The target is the molybdopterin synthase sulfur carrier subunit from Actinomycetes.

Target sequence: MTVELRYFAAARAALGRSTETLPVPDGATVRDVVGRLAAATPSAAPVLERCAVLLDGRRAEPSDPVPDGARLDLLPPFAGG

Starting binder sequence: MSNEERQYERMRKIFDKATEPFGFSDKRKEKWFKVLVELIEGPDKMSDAVLERNIKGFVAIAAKIQ

Co-folded model of the target and the binder:
Amino acid sequence: MTVELRYFAAARAALGRSTETLPVPDGATVRDVVGRLAAATPSAAPVLERCAVLLDGRRAEPSDPVPDGARLDLLPPFAGG
Amino acid sequence: MSNEERQYERMRKIFDKATEPFGFSDKRKEKWFKVLVELIEGPDKMSDAVLERNIKGFVAIAAKIQ
């Protein structure tokens, strides 16, 4: 299945891109998707670990399943400049 | 009022003002303010200028999502 990803703020900077479409195994959780991103870009892992994830516009937990074609928005914490 | 209540109220005022140009519905304000509260780390350690900049940046992001 695929998921649509959008990255903001420090996550966008760390990954070097604002969006991507990512193939993931069926039954993947939010944690699985974020883990795949961290494995693909190890330098971004610290920022990715702290992101809130919105699943189709709603705050999601790491254990939540990701539907096929879902949109995940990754929002890192804001601690100033 | 507790420090936590003061910071919540401080963020609420800035957030409500920041969302006006984007026309957020009351429902969208409620949703996004809850996310903002989770994502602002140490608001009591931010000057008003820093907090306002962070909240304005957050609102611009929220506007792009929905």
């Amino acid at each position: 299945m695929t998921v649509e990803l959008r990255y903001f703020a420090a996550a966008r900077a760390a990954l070097g891109r604002s969006t991507e479409t990512l193939p993931v195994p069926d039954g993947a959780t939010v944690r699985d998707v974020v883990g795949r991103l961290a494995a693909a870009t190890p330098s971004a892992a610290p920022v990715l670990e702290r992101c809130a994830v919105l699943l189709d516009g709603r705050r999601a937990e790491p254990s939540d399943p990701v539907p096929d074609g879902a949109r995940l928005d990754l929002l890192p914490p804001f601690a100033g400049g | 009022m507790s420090n936590e209540e003061r910071q919540y109220e401080r963020m609420r005022k800035i957030f409500d003002k920041a969302t006006e140009p984007f026309g957020f519905s009351d429902k969208r304000k409620e949703k996004w303010f809850k996310v903002l509260v989770e994502l602002i780390e140490g608001p009591d350690k931010m000057s008003d200028a820093v907090l306002e900049r962070n909240i304005k940046g957050f609102v611009a992001i929220a506007a792009k999502i929905q």

All structures and binding effects here are computed rather than measured.

The first mutant is L39F, in the binder's second helix. L39 rests against target A52, L75 and P77, and its backbone hydrogen-bonds to that of target F78. The mutant is likely a poorer binder than the baseline, meaning the best design so far. It has no reliable docked structure, but the ring is probably too bulky for the space leucine fills.

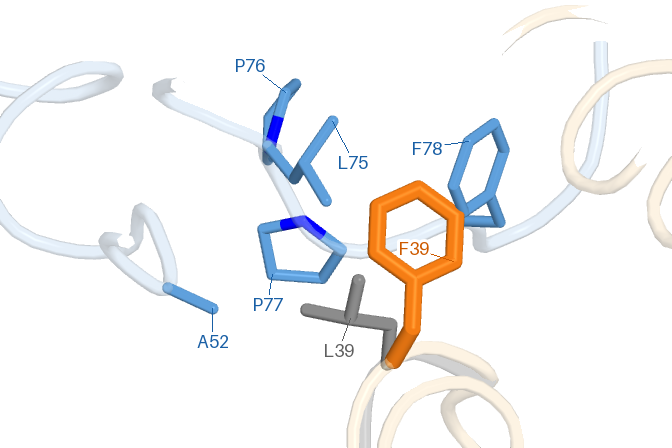
L39F laid onto the baseline pose near target A52, L75, P77 and F78, with the old side chain gray, the new one orange and target residues blue. Only one of the repeated predictions is pictured each time, with dashes for its possible hydrogen bonds; the text goes by what most predictions agree on, which may be fewer bonds.

I65V shortens a residue in the binder's third helix that touches target F8, L54, D73 and L75. The predicted interaction loses a great deal of strength against the baseline. No placement is dependable, which suggests that this mostly hydrophobic patch needs isoleucine's full reach.

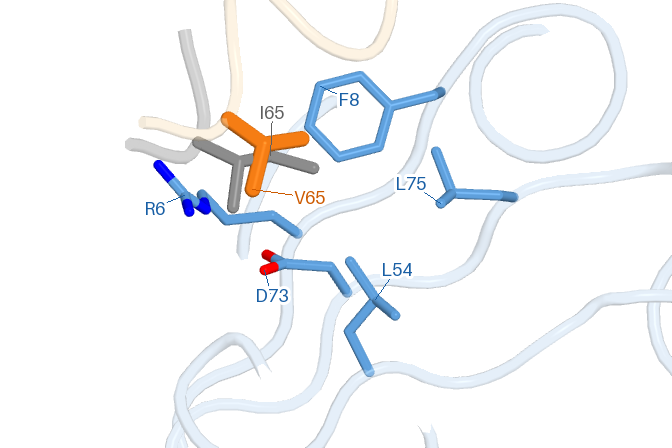
I65V with target R6, F8, L54, D73 and L75.

I65D puts a carboxylate where the same isoleucine meets that patch. Set against the baseline, it is predicted to be a much weaker binder. Its pose is uncertain, but burying a charge among hydrophobic groups, next to the target's acidic D73, would plausibly be costly.

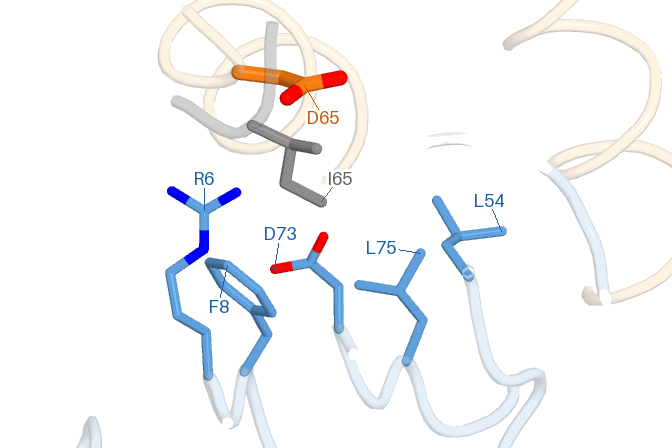
I65D laid onto the baseline pose beside target R6, F8, L54, D73 and L75.

I40A trims a residue that leans on target F78 from the loop between the binder's second and third helices. Modelled binding rises, and I40A joins the baseline. Alanine still touches F78, and binder L36 and M46 now reach that ring while binder F58 loses it. The smaller side chain may let F78 settle differently against the loop.

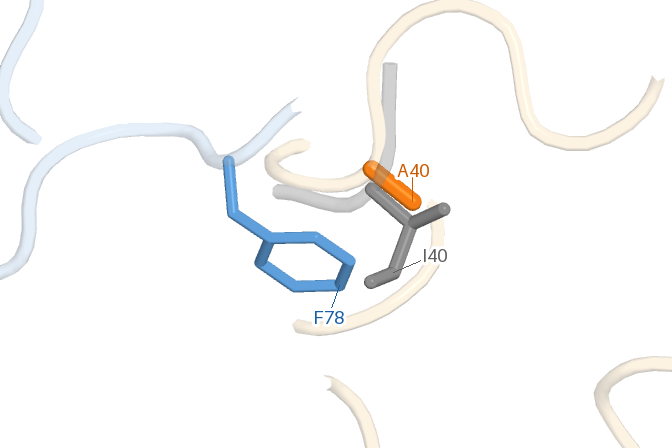
I40A beside target F78.

A40S adds a hydroxyl to that alanine, right against target F78. This is likely a far poorer binder than the baseline. Serine keeps the contact, so the contacts alone do not explain the drop; perhaps the hydroxyl gives up water without finding a hydrogen-bond partner.

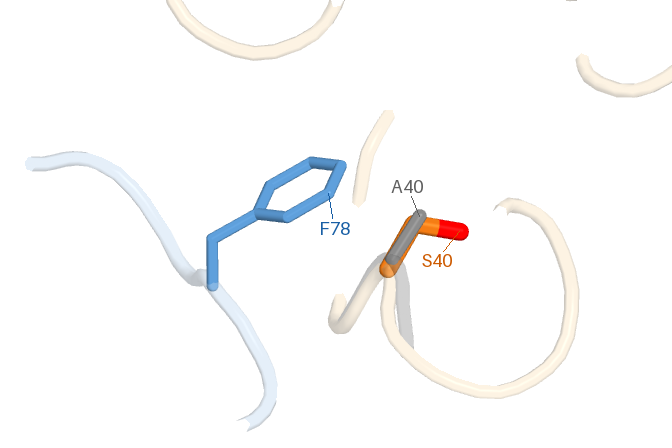
A40S beside target F78.

I65K places a long, positive side chain where the baseline's isoleucine meets target F8, D73 and L75. The computed interaction weakens sharply. No trustworthy pose emerges. Lysine could in principle pair with D73, but that apparently cannot make up for losing a branched hydrophobic group.

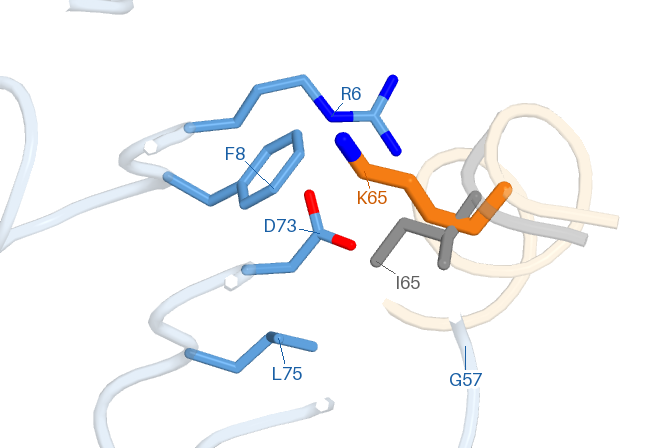
I65K laid onto the baseline pose near target R6, F8, D73 and L75.

N54F replaces a third-helix asparagine that lies against target F78. Compared with the baseline, the mutant is expected to bind much more weakly. Its docking is unresolved. Two aromatic rings can stack well, but there may be no room for another ring here.

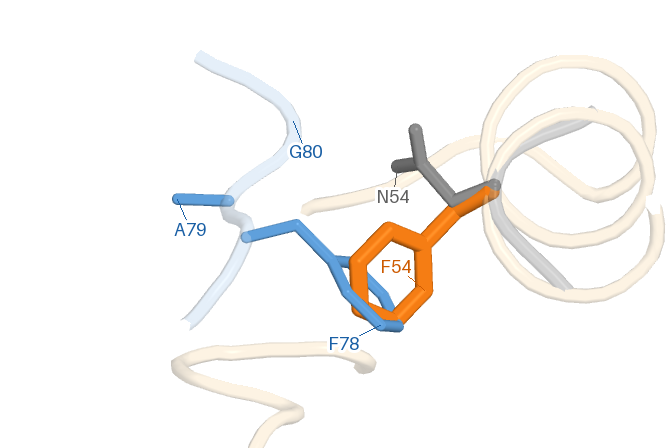
N54F laid onto the baseline pose by target F78, A79 and G80.

I61F enlarges a third-helix isoleucine that sits on target F8 and L75. Predicted binding drops steeply from the baseline. The complex cannot be modelled reliably, but a broad, flat ring probably fits this spot less well than the compact aliphatic side chain does.

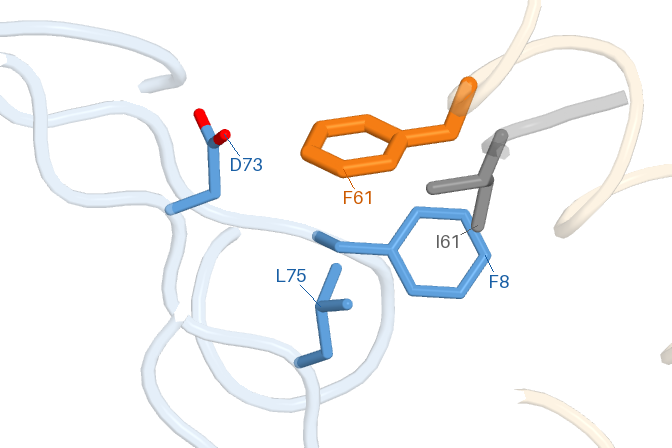
I61F with target F8, D73 and L75.

E41M removes the charge from a binder loop residue that forms a salt bridge with target R50, touches P77 and shares a backbone hydrogen bond with F78. The result is likely a much poorer binder than the baseline. Methionine makes no lasting contact with the target. Binder L39 gains packing against target F78 but loses A52, and binder I65 loses target L75, so the glutamate probably helps position more than its own loop.

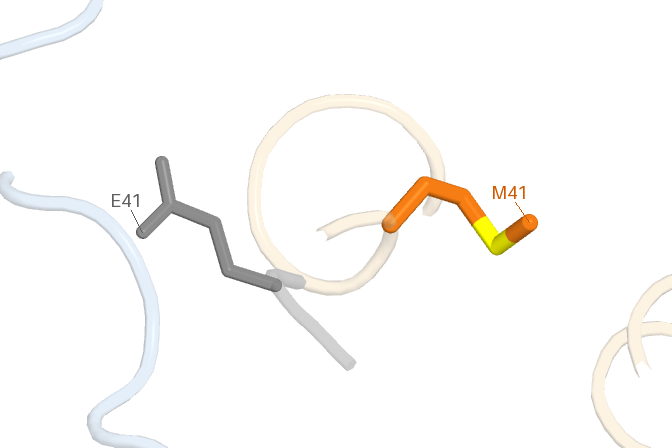
E41M, with the baseline binder laid onto the mutant's pose and no target residue near enough to draw.

M46R changes a binder loop methionine that covers target F78, A79 and G80. The modelled interaction is far weaker than the baseline's. The mutant cannot be placed with confidence; presumably the guanidinium is ill suited to a stretch with no acidic side chain.

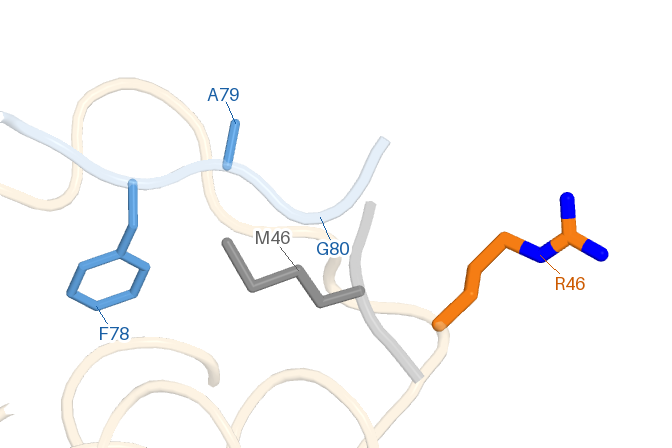
M46R laid onto the baseline pose beside target F78, A79 and G80.

V35I adds a methylene to a second-helix valine that has no consistent contact with the target. Set against the baseline, the mutant is a stronger binder in the prediction, and V35I is carried forward with I40A. Isoleucine reaches target L54, so the extra carbon seems to close a small hydrophobic gap.

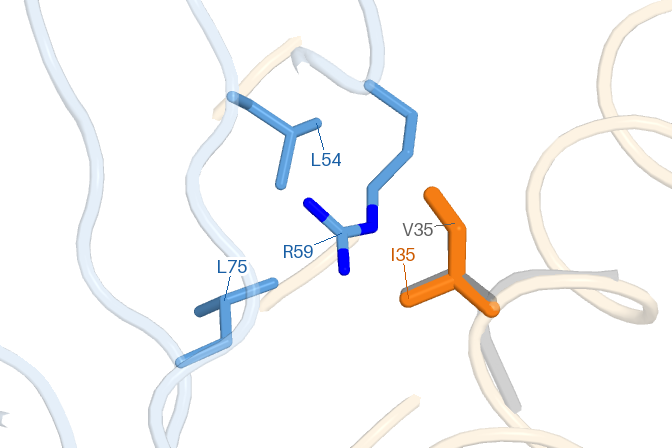
V35I with target L54, R59 and L75.

I65E substitutes glutamate for the isoleucine lying on target F8, L54, D73 and L75. Computed binding falls far below the baseline. The pose is unreliable, and the extra length over aspartate presumably does nothing to ease the cost of burying an acid.

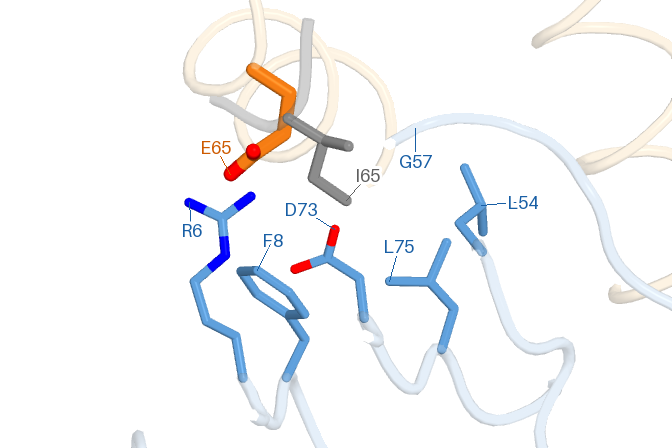
I65E laid onto the baseline pose near target F8, L54, D73 and L75.

E41Y puts an aromatic ring in place of the glutamate that pairs with target R50 and contacts P77 and F78. The mutant is likely a poorer binder than the baseline. Tyrosine keeps the P77 contact and the backbone bond to F78, and adds packing against target A79 and a backbone bond to G80. However, the salt bridge is gone and binder I35 leaves target L54. As with methionine, the lost charge pair is a likely cause.

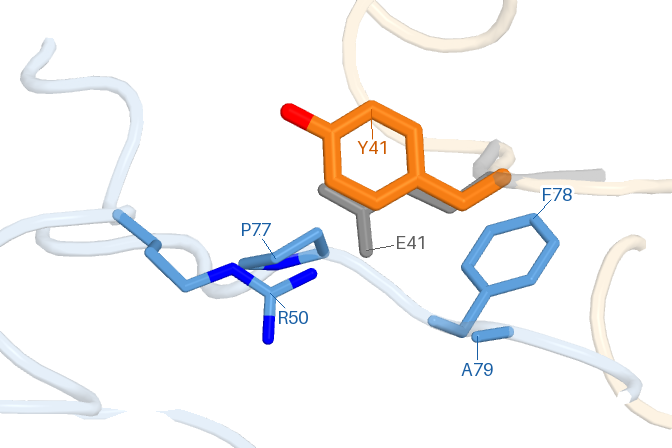
E41Y with target R50, P77, F78 and A79.

N54E makes the asparagine beside target F78 longer and acidic. The predicted interaction keeps roughly the strength of the baseline, and the mutation is not carried forward. Glutamate touches F78 as asparagine does. Taken with N54F, this suggests that a flexible polar side chain fits where a rigid ring does not.

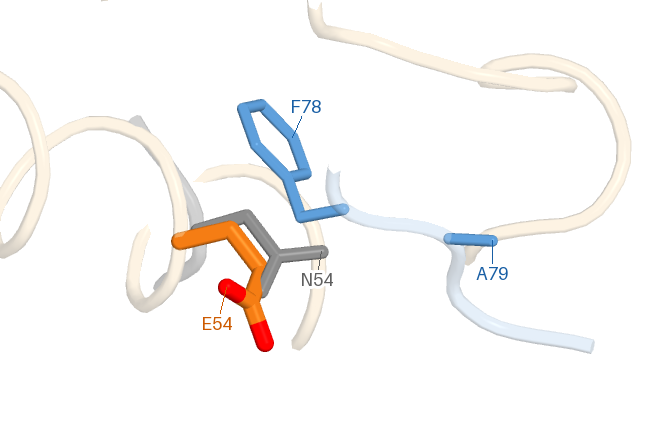
N54E beside target F78 and A79.

L39Y brings a phenol to the leucine's site against target A52, L75 and P77, beside the backbone bond to F78. Against the baseline, the mutant is predicted to be a far weaker binder. There is no dependable pose, but the result echoes L39F: a ring probably crowds the site, and the hydroxyl may add a burial penalty.

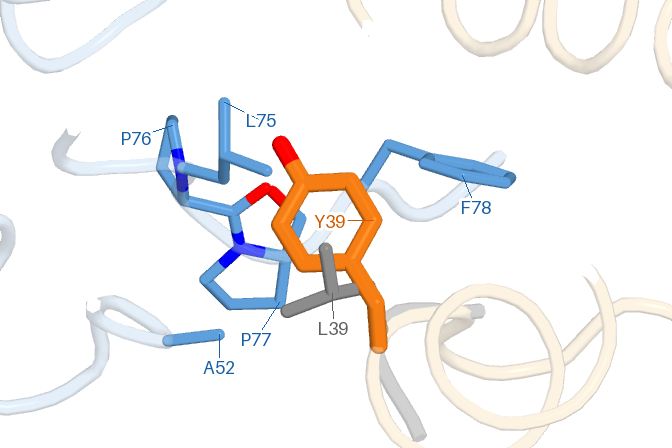
L39Y laid onto the baseline pose near target A52, L75, P77 and F78.

K31E reverses the charge of a second-helix lysine that hydrogen-bonds to the backbone of target G57. Modelled binding rises over the baseline, and K31E is kept alongside V35I and I40A. Glutamate forms a salt bridge with target R58. Binder R28 takes over the bond to G57 and lies against R58 despite their like charges, while binder W32 loses target L75. The gain probably comes from adding a charge pair while G57 keeps a partner.

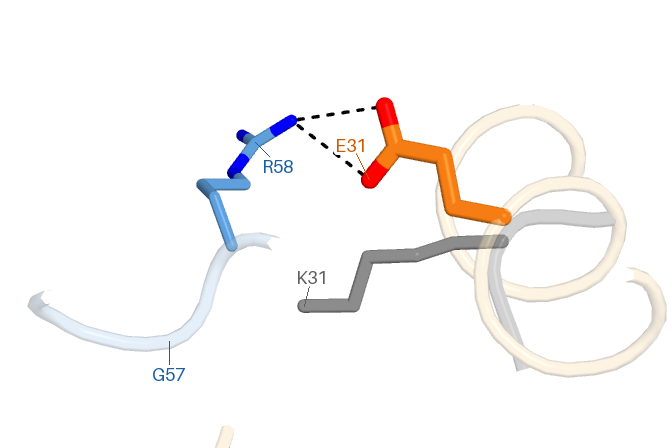
K31E with target G57 and R58.

I65T keeps the branching of the isoleucine on target F8, L54, D73 and L75, in a smaller and more polar form. This is likely a much poorer binder than the baseline. Threonine only grazes target R6, L54, G57 and D73. Binder W32 regains target L75, and binder R28 moves off target R58. As with valine, branching seems insufficient without enough hydrophobic bulk.

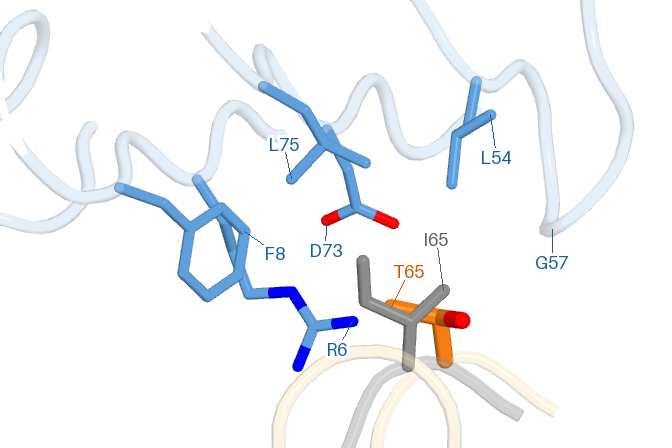
I65T with target R6, F8, L54, G57, D73 and L75.

K64S shortens a third-helix lysine that only brushes target R6 and F8. The computed interaction is about as strong as that of the baseline, which stays unchanged. Serine is just as peripheral, though binder I65 loses target L75. The lysine appears to contribute little.

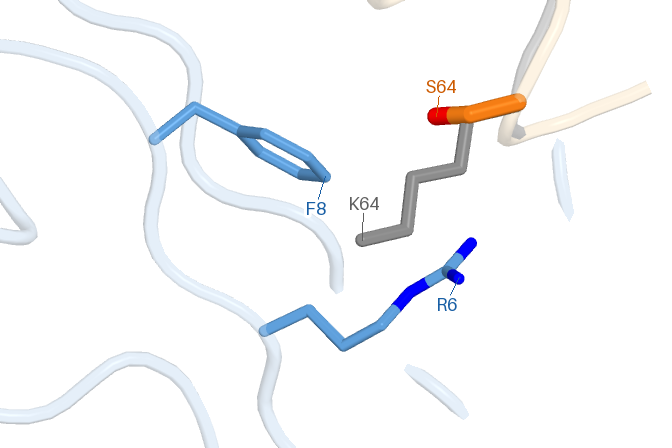
K64S beside target R6 and F8.

The best design overall carries K31E, V35I and I40A, and is predicted to bind far better than the start, with a confidently modelled interface.

Its sequence is: MSNEERQYERMRKIFDKATEPFGFSDKRKEEWFKILVELAEGPDKMSDAVLERNIKGFVAIAAKIQ

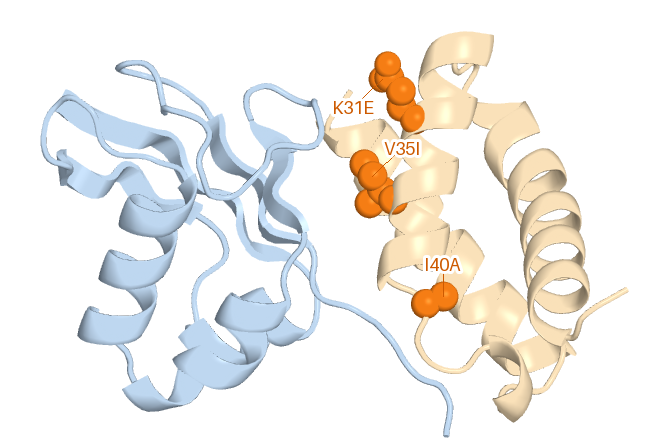
The final complex, with the target pale blue, the binder pale orange and the side chains from K31E, V35I and I40A as orange spheres.

The predictions favor a binder that holds the target's tail, from P77 to G80. Binder L39 and E41 both make backbone hydrogen bonds to target F78, while binder L36, A40, M46 and N54 gather around that residue. Position 39 does better with leucine than with an aromatic ring, and position 40 with alanine than with isoleucine or serine. Methionine is preferred to arginine at 46, and position 54 accepts asparagine or glutamate but not phenylalanine.

On the target's sheet, around F8, L54 and L75, the predictions favor closely fitted aliphatic side chains. Binder I65 is especially demanding, since every smaller, polar or charged replacement tried fares far worse. Isoleucine also beats phenylalanine at 61 and valine at 35, although in the final model I35 rests on target R59 rather than L54.

The target's arginines are best met by acids: binder E41 with R50, E31 with R58, and E38, which no mutant tests, with R59. The changes to avoid, by these predictions, are removing the charge at 41, burying polar groups in the hydrophobic contacts, and forcing rings into sites that a slimmer side chain already fills.